Biochemist: How does a nanobody grip a surface where greasy side chains lie among charged and polar ones? That is the problem at this site on dihydrofolate reductase.

The target sequence is: MFSLIVAVGENNEIGKNNQLLWHIPEDLKNFKKITMGKTVIMGKNTYKSIGKPLPNRKNIVLSRNPLEIEEKIKEDRKKYENENTKLELCDNLQKIIDKYKNSEEEIFIIGGGEIYKKAFEMKIVKRIYMSHVNFSDKNADTYFPKIDLKKWVVITKENYDGWRFCIYEKISG

The starting nanobody is: QLQLVESGGGLVQAGGSMRLSCAASRNIDFAVMGWHRQAPGKQRELVAKIISGGTDYADSVKGRFTISRDNTKNTVYLQMNSLKVEDTAVYYCAAYDLKELKRYWGQGTQVTVSS

Predicted complex (target, then binder):
Amino acid sequence: MFSLIVAVGENNEIGKNNQLLWHIPEDLKNFKKITMGKTVIMGKNTYKSIGKPLPNRKNIVLSRNPLEIEEKIKEDRKKYENENTKLELCDNLQKIIDKYKNSEEEIFIIGGGEIYKKAFEMKIVKRIYMSHVNFSDKNADTYFPKIDLKKWVVITKENYDGWRFCIYEKISG
Amino acid sequence: QLQLVESGGGLVQAGGSMRLSCAASRNIDFAVMGWHRQAPGKQRELVAKIISGGTDYADSVKGRFTISRDNTKNTVYLQMNSLKVEDTAVYYCAAYDLKELKRYWGQGTQVTVSS
């Protein structure tokens, strides 16, 4: 099954100039706890922003033009891959969906905005892990897609100082 | 190892058409497939490539050449129309395997365009 994990500002902001708009250490720890040992899928620009594969996870980098980033991926495999950290390059999200269609494994889409949008268009998202940050930036250039939350059930809601964490599940159908 | 075998080359008159084929020895679903060419005394150059996100062509062949692939047959094609003498070259099939991050080359097939 495919899940999204994202932190959004008050107006669905997710980034500016390929960087996060805030620093919340507790959210980063929560992200790590949720995704540890899992497969994570990200776009090329998100990978470049992170700079290396996330440790102790299977990292899949999506690029429509994979030859533009293949040398970095090859170098990063040599530098960072081990028994628990894997790094893969793929040119199409559908190929990943087909690979995991008969799997009960939870696969996480971690951004950016284009990959989130594609995942909703393909109707594959079953669960959304969303951190709602009490922050706004009118100069943000990247946004999480607007979704009709009436089609989603809140299964977890945790309030913190300056942010809240929600898990949304797709209403069947 | 991935093996690539080109076929379909030969002699053709200017203005004619020719179709090249490249058979792969195994599944190519996770590969960027393409055609390169090397004219006598020239460096090898990219002619066309095909990925799941689309196709890309050298400016010199746009509108005349079409790359396509049939993953069920593990085969890539290059349809060459309106051939010119300057298209004369050895044409090489290339695969960049995204899982291995490794490039493979075919043996090449000669295309000769006569005026």

Structural biologist: It has to cover nonpolar surface without stranding polar groups that lose their water. Every structure and outcome here is a prediction, with no affinity measurement behind it. Numbering runs sequentially along each chain, without an antibody scheme.

Biochemist: Does L98H+E100K increase binding, decrease it or leave it unchanged?

Structural biologist: L98H+E100K decreases predicted binding. In the binder's CDR3, Leu98 rests against target Pro66, Leu89 and Asp91, while binder Glu100 only grazes target Arg77. Polar histidine may suit that largely nonpolar patch poorly, but the variant cannot be placed reliably, so its contacts are unknown.

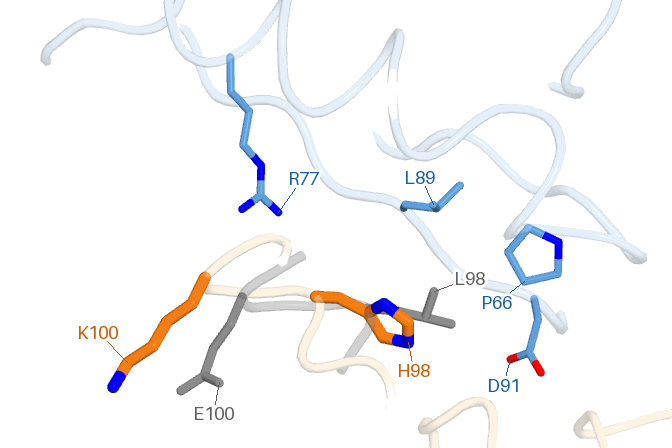
L98H+E100K overlaid on the starting pose, with old side chains gray, new ones orange, and target Pro66, Arg77, Leu89 and Asp91 blue. Throughout, dashed lines are the polar contacts of just the one model drawn; the description keeps to bonds found in a majority of the models.

Biochemist: Is Y96V+L98N likely to gain or lose affinity?

Structural biologist: It is predicted to lose affinity, so the start remains the incumbent. Binder Tyr96 covers target Leu67 and Glu70, hydrogen-bonding to the latter. No dependable pose emerges, but valine lacks that hydroxyl and reach, and asparagine again makes position 98 polar.

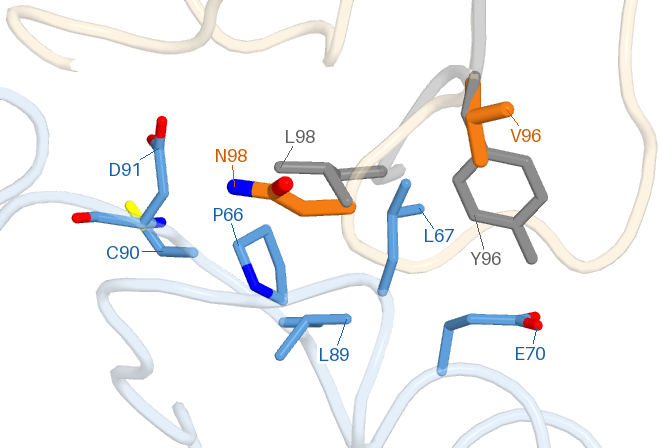
Y96V+L98N overlaid on the starting pose, near target Pro66, Leu67, Glu70 and Leu89.

Biochemist: Would V32A+I51E make the binder better or worse?

Structural biologist: Better in the model, and it becomes the incumbent. In CDR1, Ala32 keeps valine's contact with target Leu67. In CDR2, Ile51 touches only target Pro66, whereas Glu51 lies along Asn65, Pro66 and Leu67, hydrogen-bonding to Asn65 and the Leu67 backbone. Its carboxylate plausibly satisfies donors at the start of a helix, though neither mutation is tested alone.

Elsewhere, binder Asp29 trades a backbone hydrogen bond to target Lys95 for a salt bridge, binder Gly53 pairs backbones with target Arg64, and binder Leu98 adds target Cys90. Binder Phe30 leaves target Lys95, and binder Ser52 loses a backbone hydrogen bond to target Asp91.

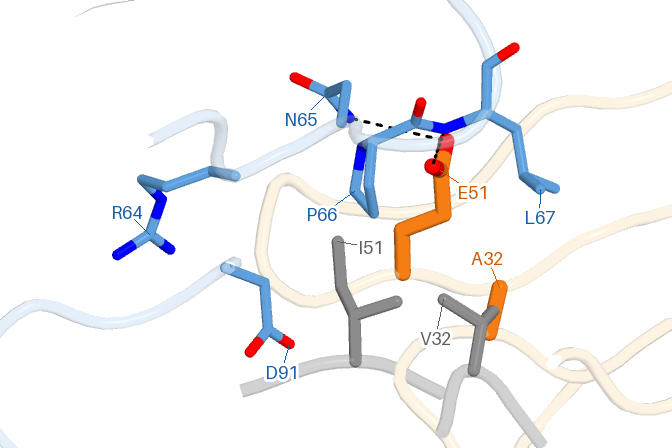
V32A+I51E beside target Arg64, Asn65, Pro66 and Leu67.

Biochemist: Will S52R+L98I let it engage more strongly?

Structural biologist: No, less strongly, by prediction. The incumbent's Ser52 makes a backbone hydrogen bond to target Arg64. An arginine could crowd or repel that residue, and isoleucine's earlier branching could spoil the fit at binder position 98. Without a trustworthy pose, both are inferences.

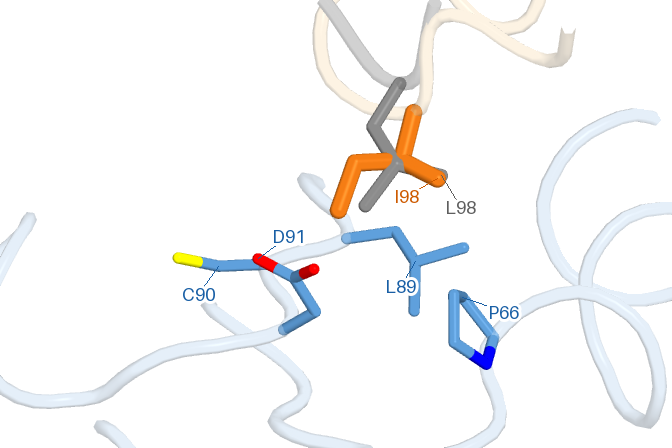
L98I beside target Pro66, Leu89, Cys90 and Asp91.

Biochemist: How would you classify the effect of I28V+Y96L+R103H?

Structural biologist: Computed binding increases, and all three mutations carry forward. Binder Leu96 gives up tyrosine's hydrogen bond but still touches target Leu67 and Glu70, and adds Pro66. Binder His103 replaces arginine's salt bridge to target Glu70 with a hydrogen bond and packing. Binder position 28 makes no lasting contact either way. Meanwhile, binder Lys49 reaches target Leu67, and binder Leu101 slips off target Arg77. Closer packing may outweigh the polar losses, but the credit belongs to the set.

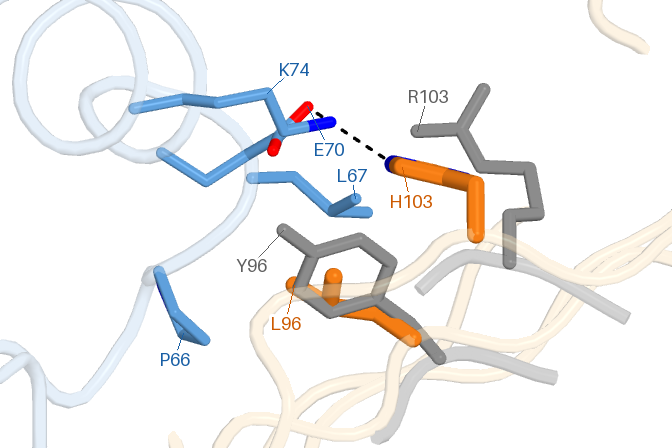
Y96L+R103H beside target Pro66, Leu67, Glu70 and Lys74.

Biochemist: Should E51L+L101Y gain or lose affinity?

Structural biologist: It is expected to lose a great deal. Leucine cannot make the hydrogen bonds of binder Glu51, and tyrosine may be too bulky where binder Leu101 meets target Ile73, Lys74 and Leu89. The variant's own placement is uncertain.

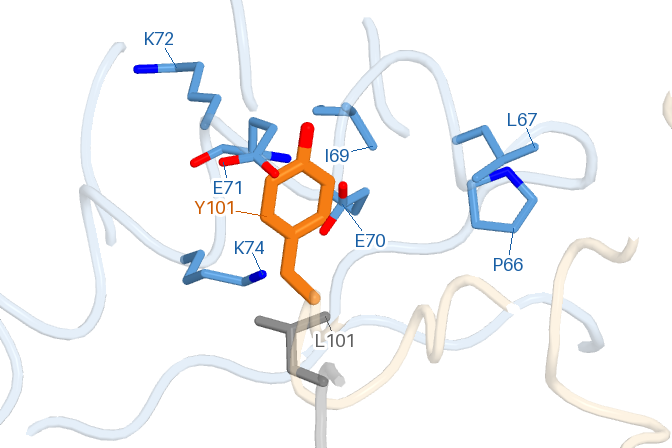
L101Y overlaid on the incumbent's pose, with target Pro66, Leu67, Glu70 and Lys74.

Biochemist: Hypothetically, is A32K+E51Y+L96Y worse or better?

Structural biologist: Far worse, the prediction says, with no settled pose. All three binder positions touch target Leu67 in the incumbent, so enlarging them together probably overcrowds it. The Glu51 carboxylate also disappears again.

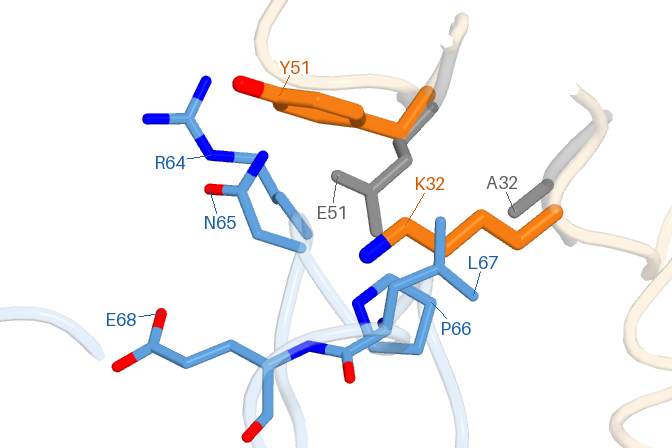
A32K+E51Y overlaid on the incumbent's pose, near target Asn65, Pro66 and Leu67.

Biochemist: Will D29W+L96G+L101Y strengthen engagement?

Structural biologist: No, modelled engagement is much weaker. Tryptophan cannot form the salt bridge to target Lys95, glycine removes the side chain covering target Pro66, Leu67 and Glu70, and tyrosine again enlarges binder position 101. No reliable structure shows which matters most.

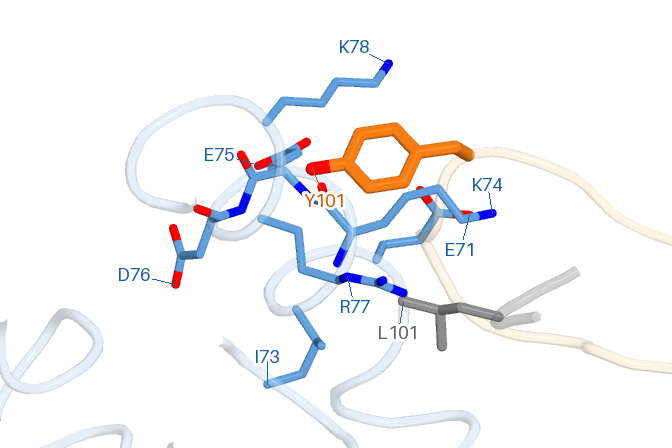
L101Y overlaid on the incumbent's pose, near target Ile73, Lys74 and Arg77.

Biochemist: Does binding rise, fall or hold with A31N+G53H+H103L?

Structural biologist: Predicted binding falls sharply. In the incumbent, binder Ala31 sits against target Asp91, binder Gly53 pairs with the target's Arg64 backbone, and binder His103 bonds to target Glu70. The new arrangement is unresolved, but larger residues may not fit the first two sites, and leucine cannot supply histidine's hydrogen bond.

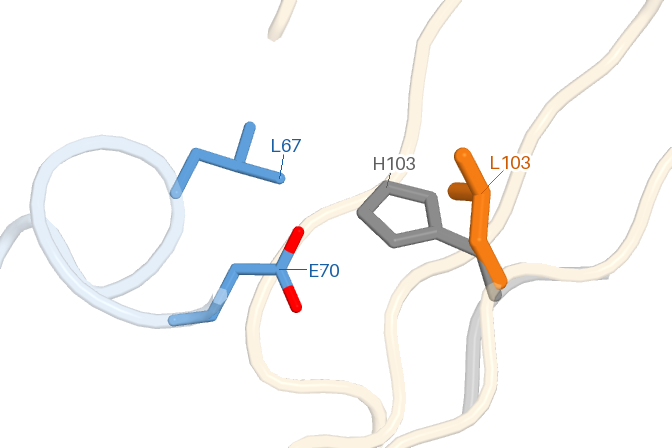
H103L overlaid on the incumbent's pose, near target Leu67 and Glu70.

Biochemist: What is your assessment of D29Q+L98S, a gain or a loss?

Structural biologist: A large loss of predicted affinity. Glutamine removes the charge facing target Lys95, and small, polar serine would probably leave target Pro66, Leu89 and Cys90 poorly covered. That reasoning rests on the incumbent, since the variant has no convincing pose.

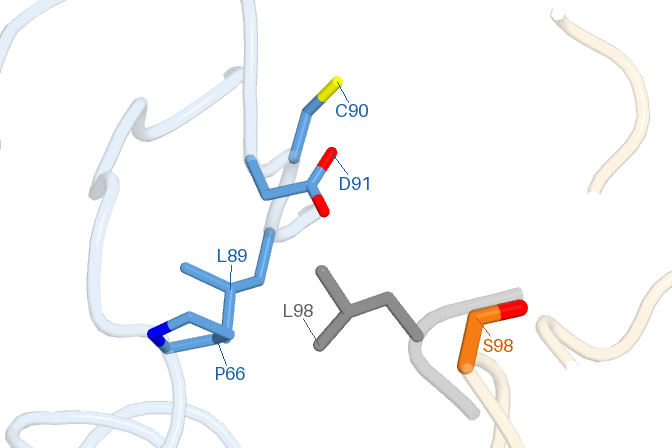
L98S beside target Pro66, Leu89, Cys90 and Asp91.

Biochemist: Would S52D+G53S bind better or worse?

Structural biologist: Far worse in the calculation. Binder Ser52 and Gly53 both pair their backbones with that of target Arg64. Such bonds depend on loop shape, which replacing glycine might distort, and aspartate might repel target Asp91. The resulting contacts cannot be assigned.

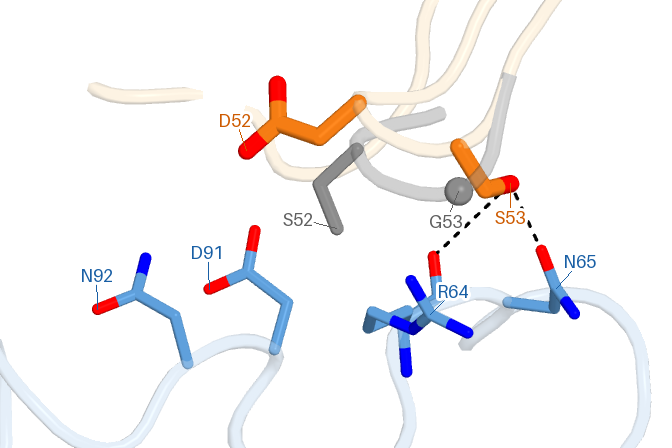
S52D+G53S beside target Arg64, Asn65, Asp91 and Asn92.

Biochemist: Will D97E+L101I let the binder hold more strongly?

Structural biologist: Yes, more strongly as modelled, and this step gives a new incumbent. Binder Ile101 keeps target Ile73 and Lys74, leaves Leu89, and picks up Glu70 and Arg77. Binder Lys99 gains a backbone hydrogen bond to target Arg77. Isoleucine may nestle better along the helix, against the carbon stems of its charged residues. Binder position 97 has no persistent contact before or after, though an indirect contribution is possible.

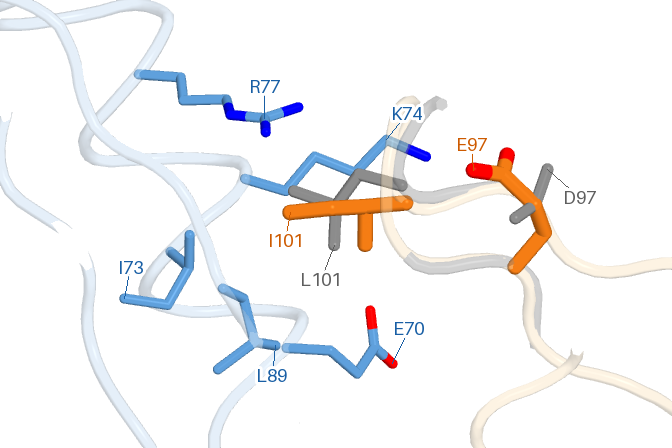
D97E+L101I with target Glu70, Ile73, Lys74, Arg77 and Leu89.

Biochemist: Is binding increased, decreased or unchanged by G53Y+I101L?

Structural biologist: Greatly decreased, by prediction, with no secure placement. Earlier incumbents accommodate Leu101, so suspicion falls mainly on tyrosine disrupting the backbone pairing with target Arg64, although this step does not separate the two.

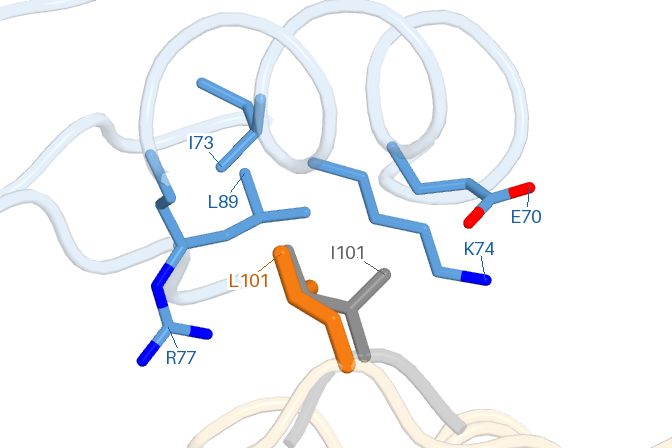
I101L beside target Glu70, Ile73, Lys74, Arg77 and Leu89.

Biochemist: Which way is affinity likely to move with S52N+E97S+H103N?

Structural biologist: It is expected to drop steeply. Binder Ser52 now bonds to the backbones of target Arg64 and Asp91, a niche that asparagine may not fit. Binder Asn103 may fall short of target Glu70. The pose is indeterminate, and the contacts say nothing about binder position 97.

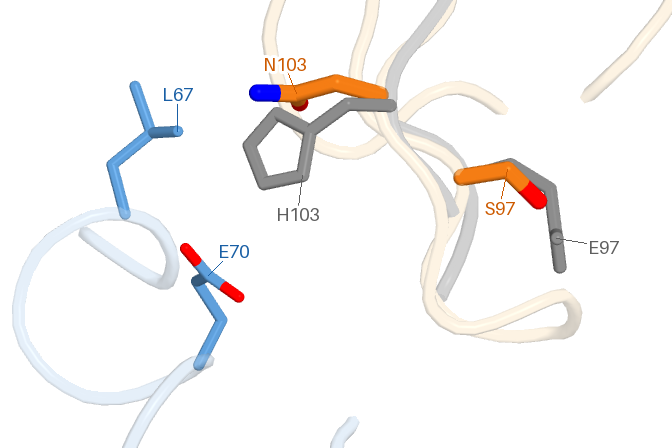
E97S+H103N overlaid on the incumbent's pose, with target Leu67 and Glu70.

Biochemist: Would A31Y+S52R+L98D make it worse or better?

Structural biologist: Far worse in the model, which cannot place it with confidence. Two small binder residues beside target Asp91 become bulky, and binder Asp98 would bring negative charge to a mostly nonpolar patch bordering that same acid. Any of these could contribute.

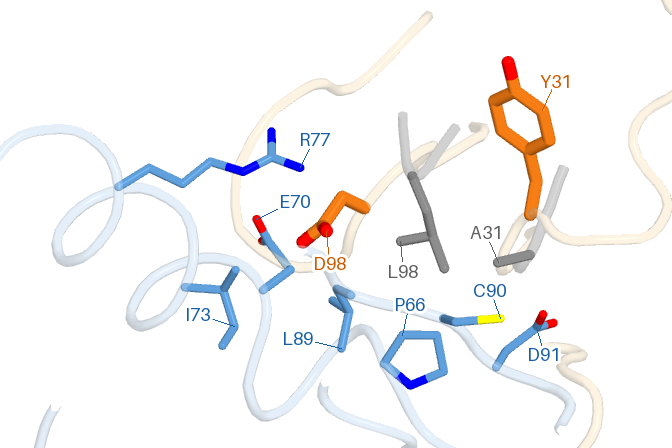
A31Y+L98D overlaid on the incumbent's pose, near target Pro66, Leu89, Cys90 and Asp91.

Biochemist: Which design comes out best overall?

Structural biologist: The one carrying I28V+V32A+I51E+Y96L+D97E+L101I+R103H. It is predicted to bind far better than the start, with a confidently modelled interface.

Its sequence is: QLQLVESGGGLVQAGGSMRLSCAASRNVDFAAMGWHRQAPGKQRELVAKIESGGTDYADSVKGRFTISRDNTKNTVYLQMNSLKVEDTAVYYCAALELKEIKHYWGQGTQVTVSS

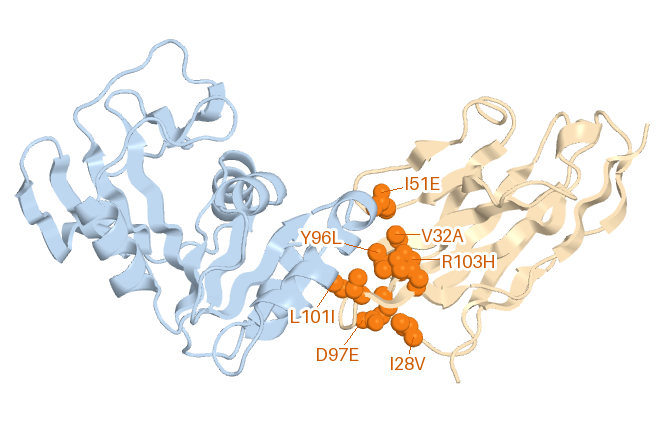
The final complex, with the target pale blue, the binder pale orange and side chains that differ from the start as orange spheres.

Biochemist: So what does this target want from a binder?

Structural biologist: The predictions favor medium-sized aliphatic side chains in CDR3: Leu96 over target Pro66 and Leu67, Leu98 over target Pro66, Leu89 and Cys90, and Ile101 along the target helix from Glu70 to Arg77. Around them, they favor matched polar partners, with binder Asp29, Glu51 and His103 facing target Lys95, Asn65 and Glu70 respectively. Small binder residues complete the fit: Ala31 and Ala32 against target Asp91 and Leu67, and Ser52 and Gly53 along the target's Arg64 backbone.

Because every step combines mutations, each single preference is an inference. Still, the predictions argue against making binder position 98 polar, removing the carboxylates at 29 and 51, putting tyrosine at 101, or enlarging 31, 32, 52 and 53.